The target is a HIT family protein from Bacillota.

Target sequence: MNTNDCFYCTKDERLQGLMIKICDMPCATFYLFKDQRYTGRCVLAFNDHKEEFFELTQEERSIFSESTATCARVLKDLFHADKINYAVYGDLGSHFHVHLVPKFKDGPEWGGPFTDTNPKTLLTDEAYDARIQLIKDALANSSRTYVRLGA

Starting binder sequence: SEKTVPAIAVHEIGGVEFPREILVRLRKLDDERYLAIVTNKKGKEFKAIVPIAAYERGNYEIPVPAEMVN

This is the structural model for those sequences.
């Protein structure tokens, strides 16, 4: 796979037109998806250019999966979603990533798969910034740092 | 005197641990206590009291500022 064709690798205007970086995770980058038709929709993209889930090592899959669960829990609680939908696509963007899509009982496509439709639900720059900061704060509140030692 | 022992620096986010192997200096203060000296990549030190009995049991956790594990 040619990484120059991969916008997750190049981080150019193709990526910038679709999503906004929230923060780094251990093996991944967490993004707010610009089309907020599903409020709080985000993407967690693996940092190295690997295409299929099985190309990750066992350790990488474990870390990525835990990060996915953490991000999903934060999104569900923060946006009061009824469910999170998880989707890994790769047909057009063959760099491993997962969409985390909050779903609401009174919202679009409850009971079925989420969709990408037009027109998009775009926010103002200020609204994107505010949403990103809420997500960052929620992630920070769930963190702790320590040193483990012993004979 | 002082010894250097292996330890794990951990950043835990939402229940997910991100461990890194480090070395910690232990200075014996008395028959019951070590002073643990944690040094980060920038050379900043953080010091904590570790009971010797807790160290011998294993898996003792020292809460540290985030800059100590990054």

All structures and binding outcomes here are computed predictions, not measurements.

When I8T is modeled, the stability of the complex is about the same. Binder residue 8, in the first strand, makes a backbone hydrogen bond with target Arg148 as either isoleucine or threonine. Both are β-branched and suit a strand, which may explain the tolerance. The starting design remains the incumbent.

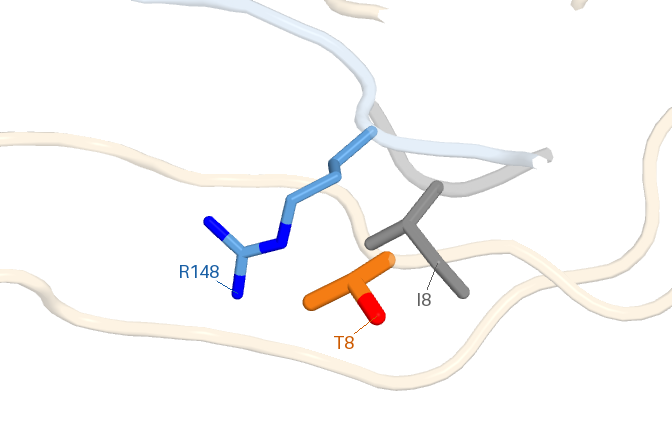
I8T beside target Arg148, with the old side chain gray, the new one orange and the target blue. Dashes in these pictures mark polar contacts in a single prediction; some don't hold up in repeat predictions, and the text doesn't count them.

In silico, E12R+P63D should raise affinity for the target. Binder residue 12 gives up its salt bridge to target Arg144 but keeps their backbone pairing, and as arginine it hydrogen-bonds to target Ser142 and Ser143. Binder Asp63, replacing a proline that made little contact, now supplies a salt bridge to Arg144. Binder Gly14 switches its backbone bond from target Ser142 to Leu139. This comparison cannot divide the credit, and both changes enter the incumbent.

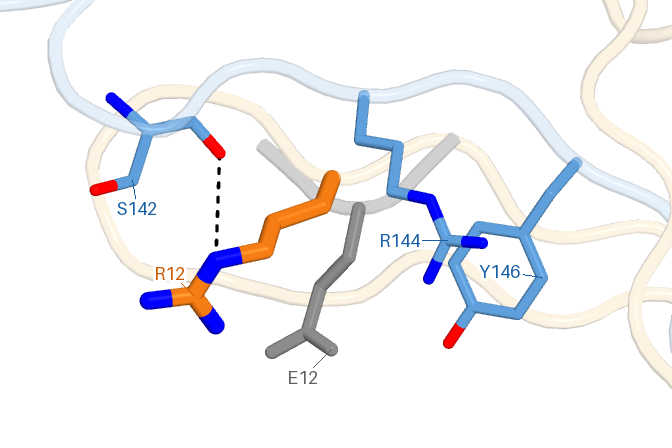
E12R with target Ser142, Arg144 and Tyr146.

In terms of predicted binding, G58L is a step backward from the incumbent. Binder Gly58 sits in a loop that grazes the target's last residues, Leu149 to Ala151. Leucine finds no lasting contact there, and binder Tyr55 loses its packing and backbone bond with target Ala151. The loop may need glycine's small size or conformational freedom, and glycine stays.

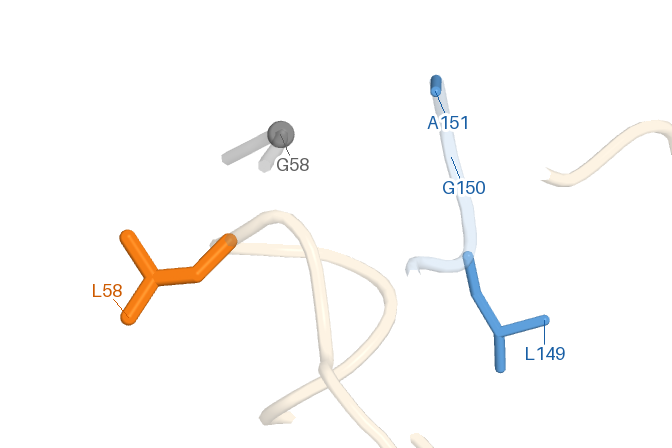
G58L near target Leu149, Gly150 and Ala151.

In simulations of the complex, the D63T candidate is predicted to bind about as favorably as the incumbent. Threonine on this binder strand loses the salt bridge to target Arg144 and only brushes that stretch, while binder Ile13 and Phe18 pick up packing on the target helix at Glu66 and Ser62. The bridge appears dispensable, or its loss is offset. Asp63 is retained.

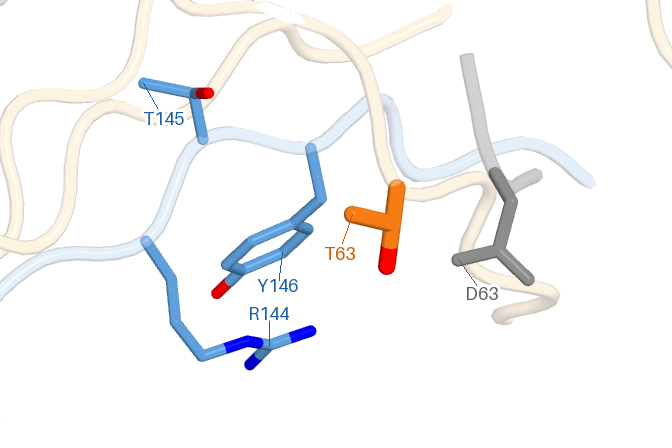
D63T alongside target Arg144, Thr145 and Tyr146.

Modeling F18V+K41N destabilizes the complex. Binder Phe18 reaches from the second strand to target Pro26 and the helix residues Glu66 and Ser67, whereas the shorter valine reaches only Pro26. In a binder loop, neutral Asn41 loses the salt bridge that lysine made with target Asp48. Either loss could account for the result, and neither change is kept.

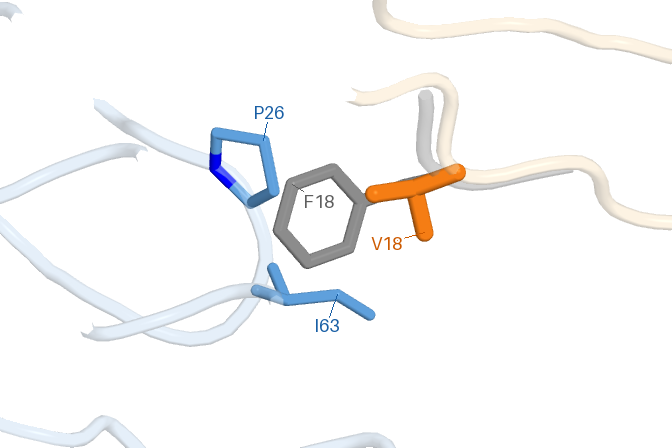
F18V with target Pro26 and Ile63, the old binder superposed on the new pose.

By computation, I8K+G14T+A66K should lower affinity sharply. In the incumbent, binder Ile8 pairs with the backbone of target Arg148, binder Gly14 hydrogen-bonds to target Arg73 and Leu139, and binder Ala66 lightly touches target Thr145. The candidate cannot be placed reliably on the target, so its contacts are unknown. Threonine might strain the glycine loop, but no single change can be blamed. All are dropped.

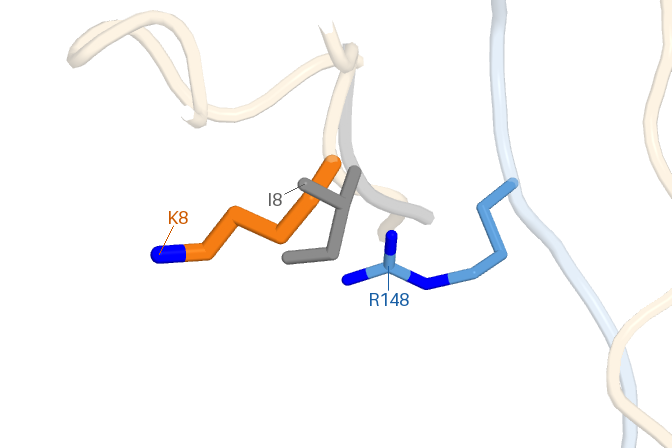
I8K beside target Arg148, the candidate superposed on the earlier design's pose.

For predicted binding, R12Q is a setback. Binder Gln12 keeps the backbone pairing with target Arg144 and rests against it, but lacks arginine's hydrogen bonds to target Ser142 and Ser143. Binder Ile13 and Gly14 also lose hold of target Leu139. Arginine's longer reach and hydrogen-bond donors probably suit this target loop better, and Arg12 stays.

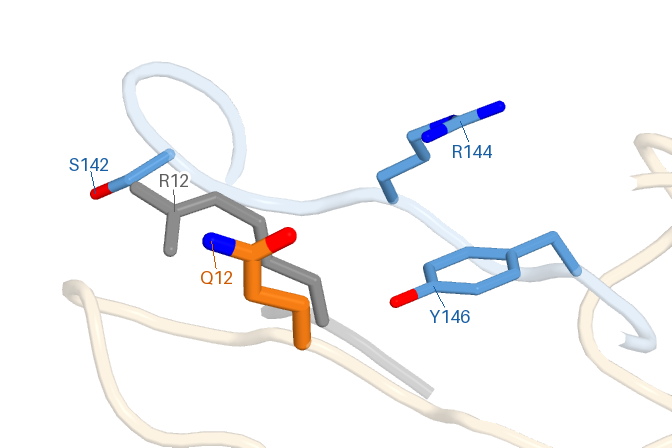
R12Q with target Ser142, Arg144 and Tyr146.

The I8L candidate is predicted to bind less favorably than the incumbent. The backbone bond from binder residue 8 to target Arg148 survives, and binder Glu17 and Glu61 gain salt bridges to that arginine. Farther along, however, binder Arg12 and Gly14 lose hydrogen bonds to target Ser143, Arg73 and Leu139. Losing β-branching may affect how the strand lies, though the local contacts do not explain the result. Ile8 remains.

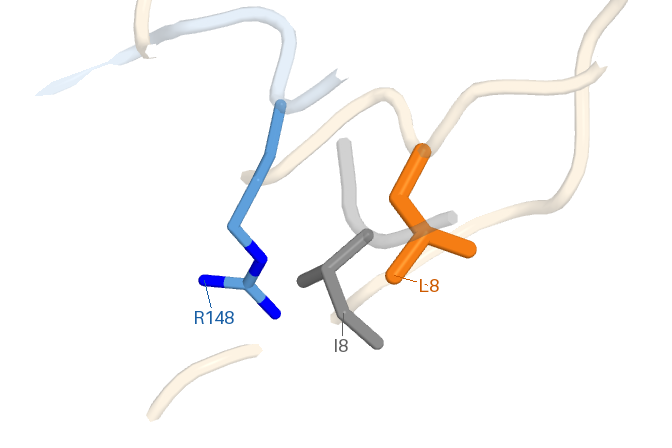
I8L next to target Arg148.

With G58Y modeled, the complex is less stable. The new ring in the binder loop only skims target Leu149, and binder Tyr55 loses its packing against target Gly150. More distant polar contacts to target Arg73 and Asp48 also disappear. As with leucine, bulk brings no firm contact at this position, supporting the inference that the loop prefers glycine. The incumbent stands.

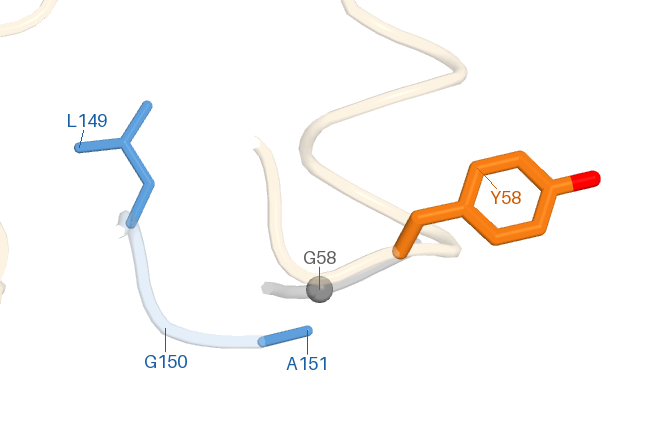
G58Y near target Leu149, Gly150 and Ala151.

In silico, Y60W+D63W should weaken affinity. Binder Trp60 keeps the backbone bond to target Leu149 and adds packing there. Binder Trp63 trades the salt bridge for broad contact with target Ala140 and Ser143 through Tyr146. The pose shifts, and binder His11 stops packing against target Pro26 and Thr145, though it gains a hydrogen bond to the latter. Accommodating the large rings may cost more than their contact returns, and both are set aside.

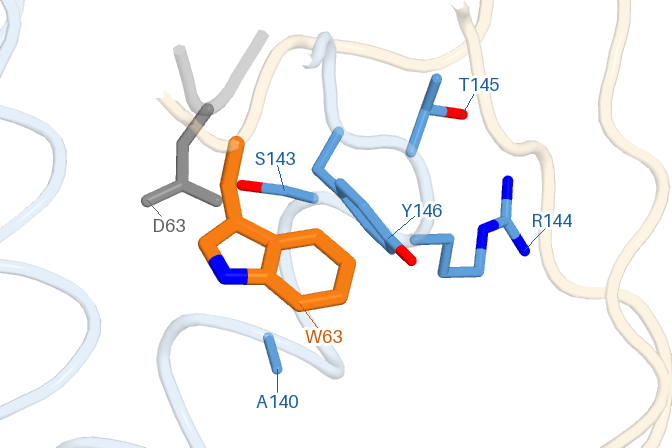
D63W with target Ala140 and Ser143 through Tyr146, the old binder superposed on the new pose.

In terms of predicted binding, H11L+Y55M+A66W is an improvement over the incumbent. Where binder Ala66 hardly met the target, tryptophan extends from the loop to target Cys23, Met25 and Leu139 and hydrogen-bonds to the backbone of target Asp24. Binder Leu11 keeps contact with target Pro26 but not Thr145. Met55, in the binder helix, keeps target Leu149 but releases Gly150 and Ala151. Covering a hydrophobic patch with the indole is a plausible source of the gain, although it is not tested alone. All three changes carry forward.

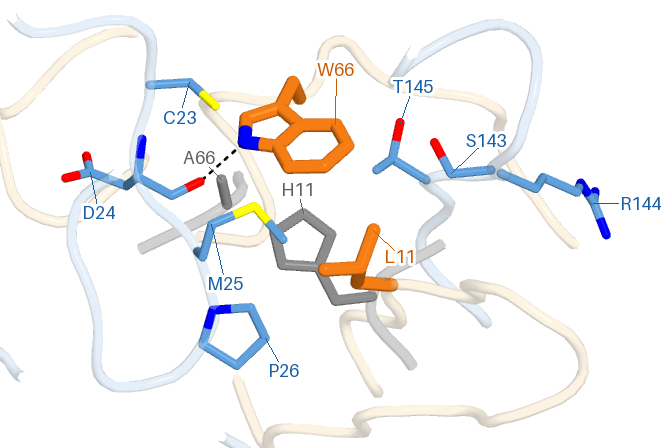
H11L and A66W with target Cys23 through Pro26 and Ser143 through Thr145.

In simulations, the Y60F candidate is predicted to bind more favorably than the incumbent. Binder residue 60 loses its hydroxyl and keeps its strand's backbone bond with target Leu149, while neighboring binder Asn59 stops packing against target Arg148. These contacts do not explain the gain. Phe60 joins the incumbent.

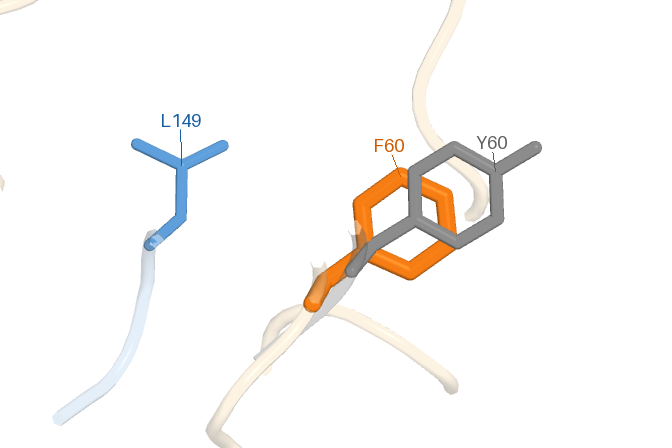
Y60F beside target Leu149.

When A7W+V64Y is modeled, the complex is greatly destabilized. In the incumbent, binder Ala7 has only glancing contact with target Val147 through Leu149, while binder Val64 hydrogen-bonds through its backbone to target Thr145 and fits against Thr145 through Val147. No dependable pose emerges for the candidate. Large aromatics at one or both sites may crowd the target strand out of its pairing, and neither is adopted.

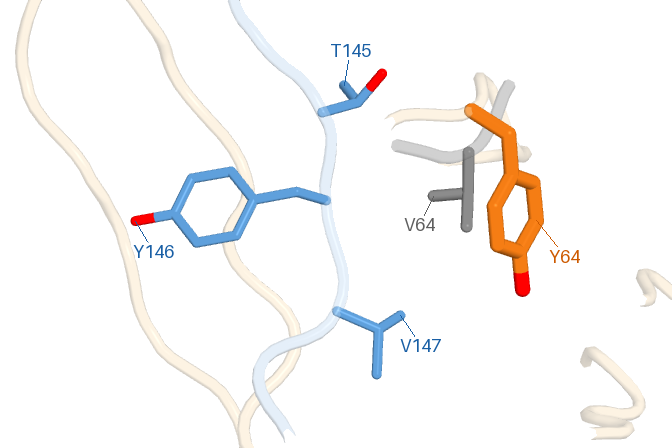
V64Y with target Thr145, Tyr146 and Val147, the candidate superposed on the earlier design's pose.

The calculations indicate that I8Q+L11N should lower affinity substantially. Binder Gln8 keeps the backbone bond to target Arg148 and adds a side-chain hydrogen bond, and binder Asn11 still touches target Pro26, so lost contacts do not account for the drop. One possibility is that an amide is costly to bury against the nonpolar proline where leucine sat. Ile8 and Leu11 stay.

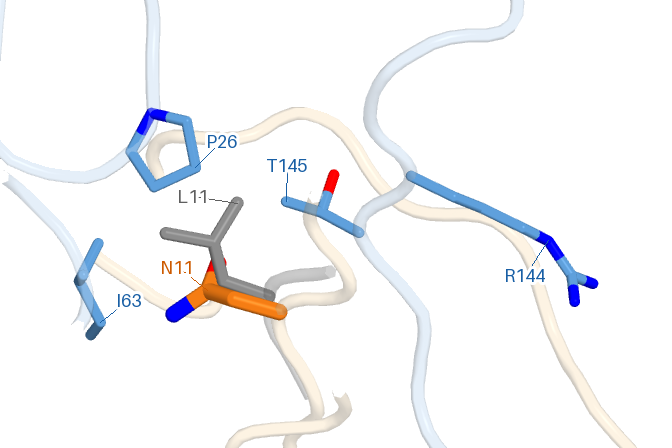
L11N with target Pro26, Ile63, Arg144 and Thr145, the old binder superposed on the new pose.

For predicted binding, I8D+N59Y+V69T is neither a gain nor a loss. Binder Asp8 preserves the backbone bond with target Arg148 without forming a salt bridge. In the binder's loops, Tyr59 exchanges asparagine's backbone bond to target Leu149 for packing against Arg148, and Thr69 rests on target Thr145 as valine did. These sites may be tolerant, or the effects may cancel. The incumbent is unchanged.

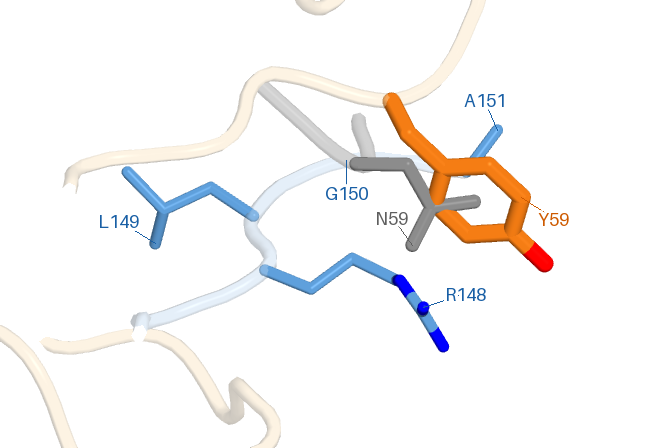
N59Y near target Arg148 through Ala151.

The F18I+W66I candidate is predicted to bind far less favorably than the incumbent. Binder Ile18 keeps target Ile63 but loses phenylalanine's contacts with Pro26 and Glu66. Binder Ile66 touches target Met25, Pro26 and Thr145, giving up Cys23, Leu139 and the hydrogen bond to Asp24. Aromatic reach seems to matter at one or both sites, and both rings stay.

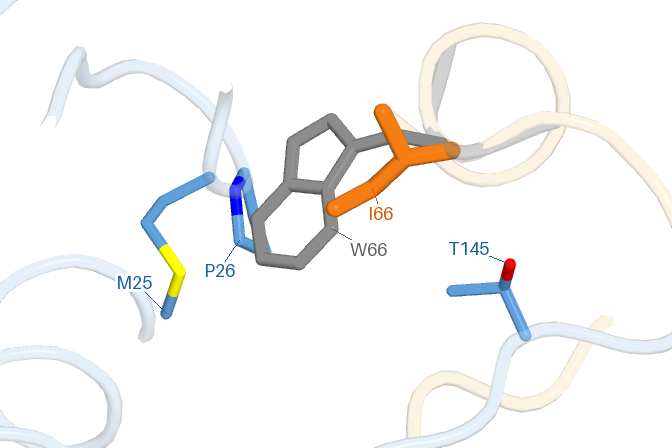
W66I with target Met25, Pro26 and Thr145, the old binder superposed on the new pose.

When D63P is modeled, the complex is far less stable. Restoring the binder's original proline removes the salt bridge to target Arg144 and leaves faint contact with target Thr145 and Tyr146. Threonine lost that bridge without penalty in an earlier candidate, so charge alone is an unlikely explanation. More probably, proline constrains a stretch of backbone that must pair with the target strand. Asp63 is kept.

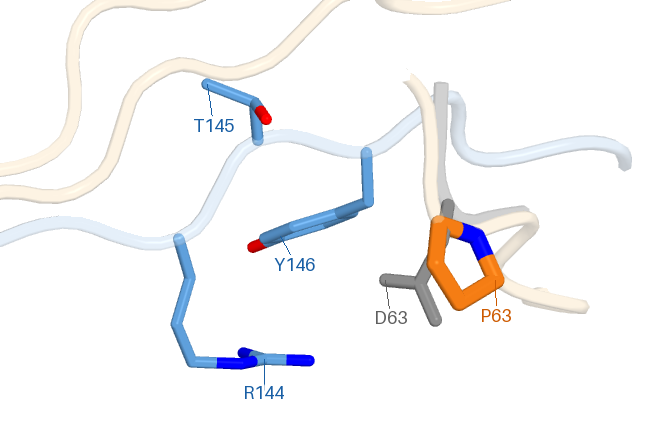
D63P alongside target Arg144, Thr145 and Tyr146.

In silico, V16K should raise affinity for the target. Binder Val16, on the second strand, lies against Glu66 of the target helix. Lysine preserves that packing and adds a salt bridge to the same glutamate, while binder Ile13 gains contact with target Ser67. The charge pairing appears to outweigh lost hydrogen bonds to target Ser142 and Tyr146 and some lost packing on Val147. Lys16 enters the incumbent.

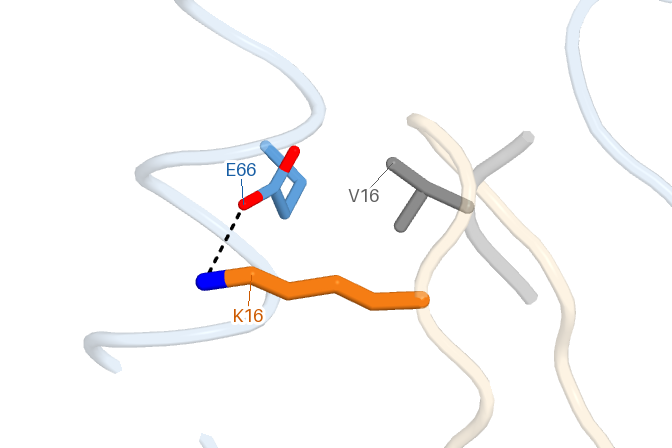
V16K beside target Glu66.

The best design overall carries H11L+E12R+V16K+Y55M+Y60F+P63D+A66W. It is predicted to bind far better than the start, with a confidently modeled interface.

Final binder sequence: SEKTVPAIAVLRIGGKEFPREILVRLRKLDDERYLAIVTNKKGKEFKAIVPIAAMERGNFEIDVPWEMVN

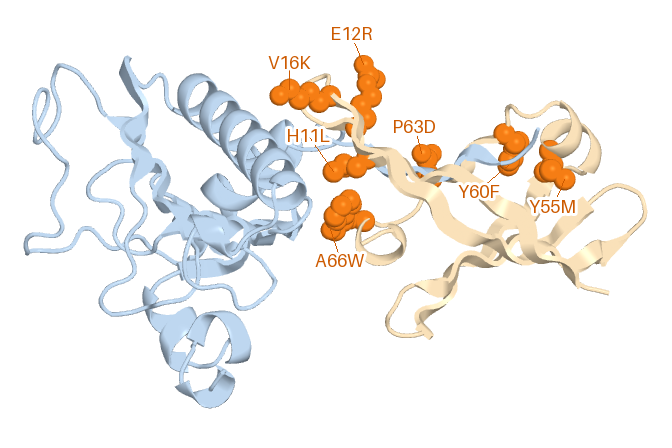
The whole final complex, with the target pale blue, the binder pale orange and side chains that differ from the start as orange spheres.

The predictions favor a binder that pairs with both edges of the target's Arg144 to Leu149 strand, through the backbones of binder residues 8, 10 and 12 on one side and 60, 62 and 64 on the other. Aliphatic side chains at binder positions 22, 24, 50, 62 and 64 cover target Val147 and Leu149. A second hydrophobic group, binder Leu11, Ile13 and the aromatic Phe18 and Trp66, meets the target's Pro26 loop and adjacent helix. Phenylalanine is preferred to tyrosine at binder position 60.

Around this core, the models favor complementary charge: binder Lys16 and Arg20 face target Glu66 and Glu59, and binder Glu61 and Asp63 face target Arg144, although threonine also serves at 63. Arginine does better than glutamine at binder position 12. In the binder, the predictions argue against proline at 63, bulk at Gly58 and leucine at 8. With less certainty, because the changes came in groups, they also disfavor a polar amide at 11, replacing Gly14, smaller side chains at 18 and 66, and large aromatics at 7, 63 or 64.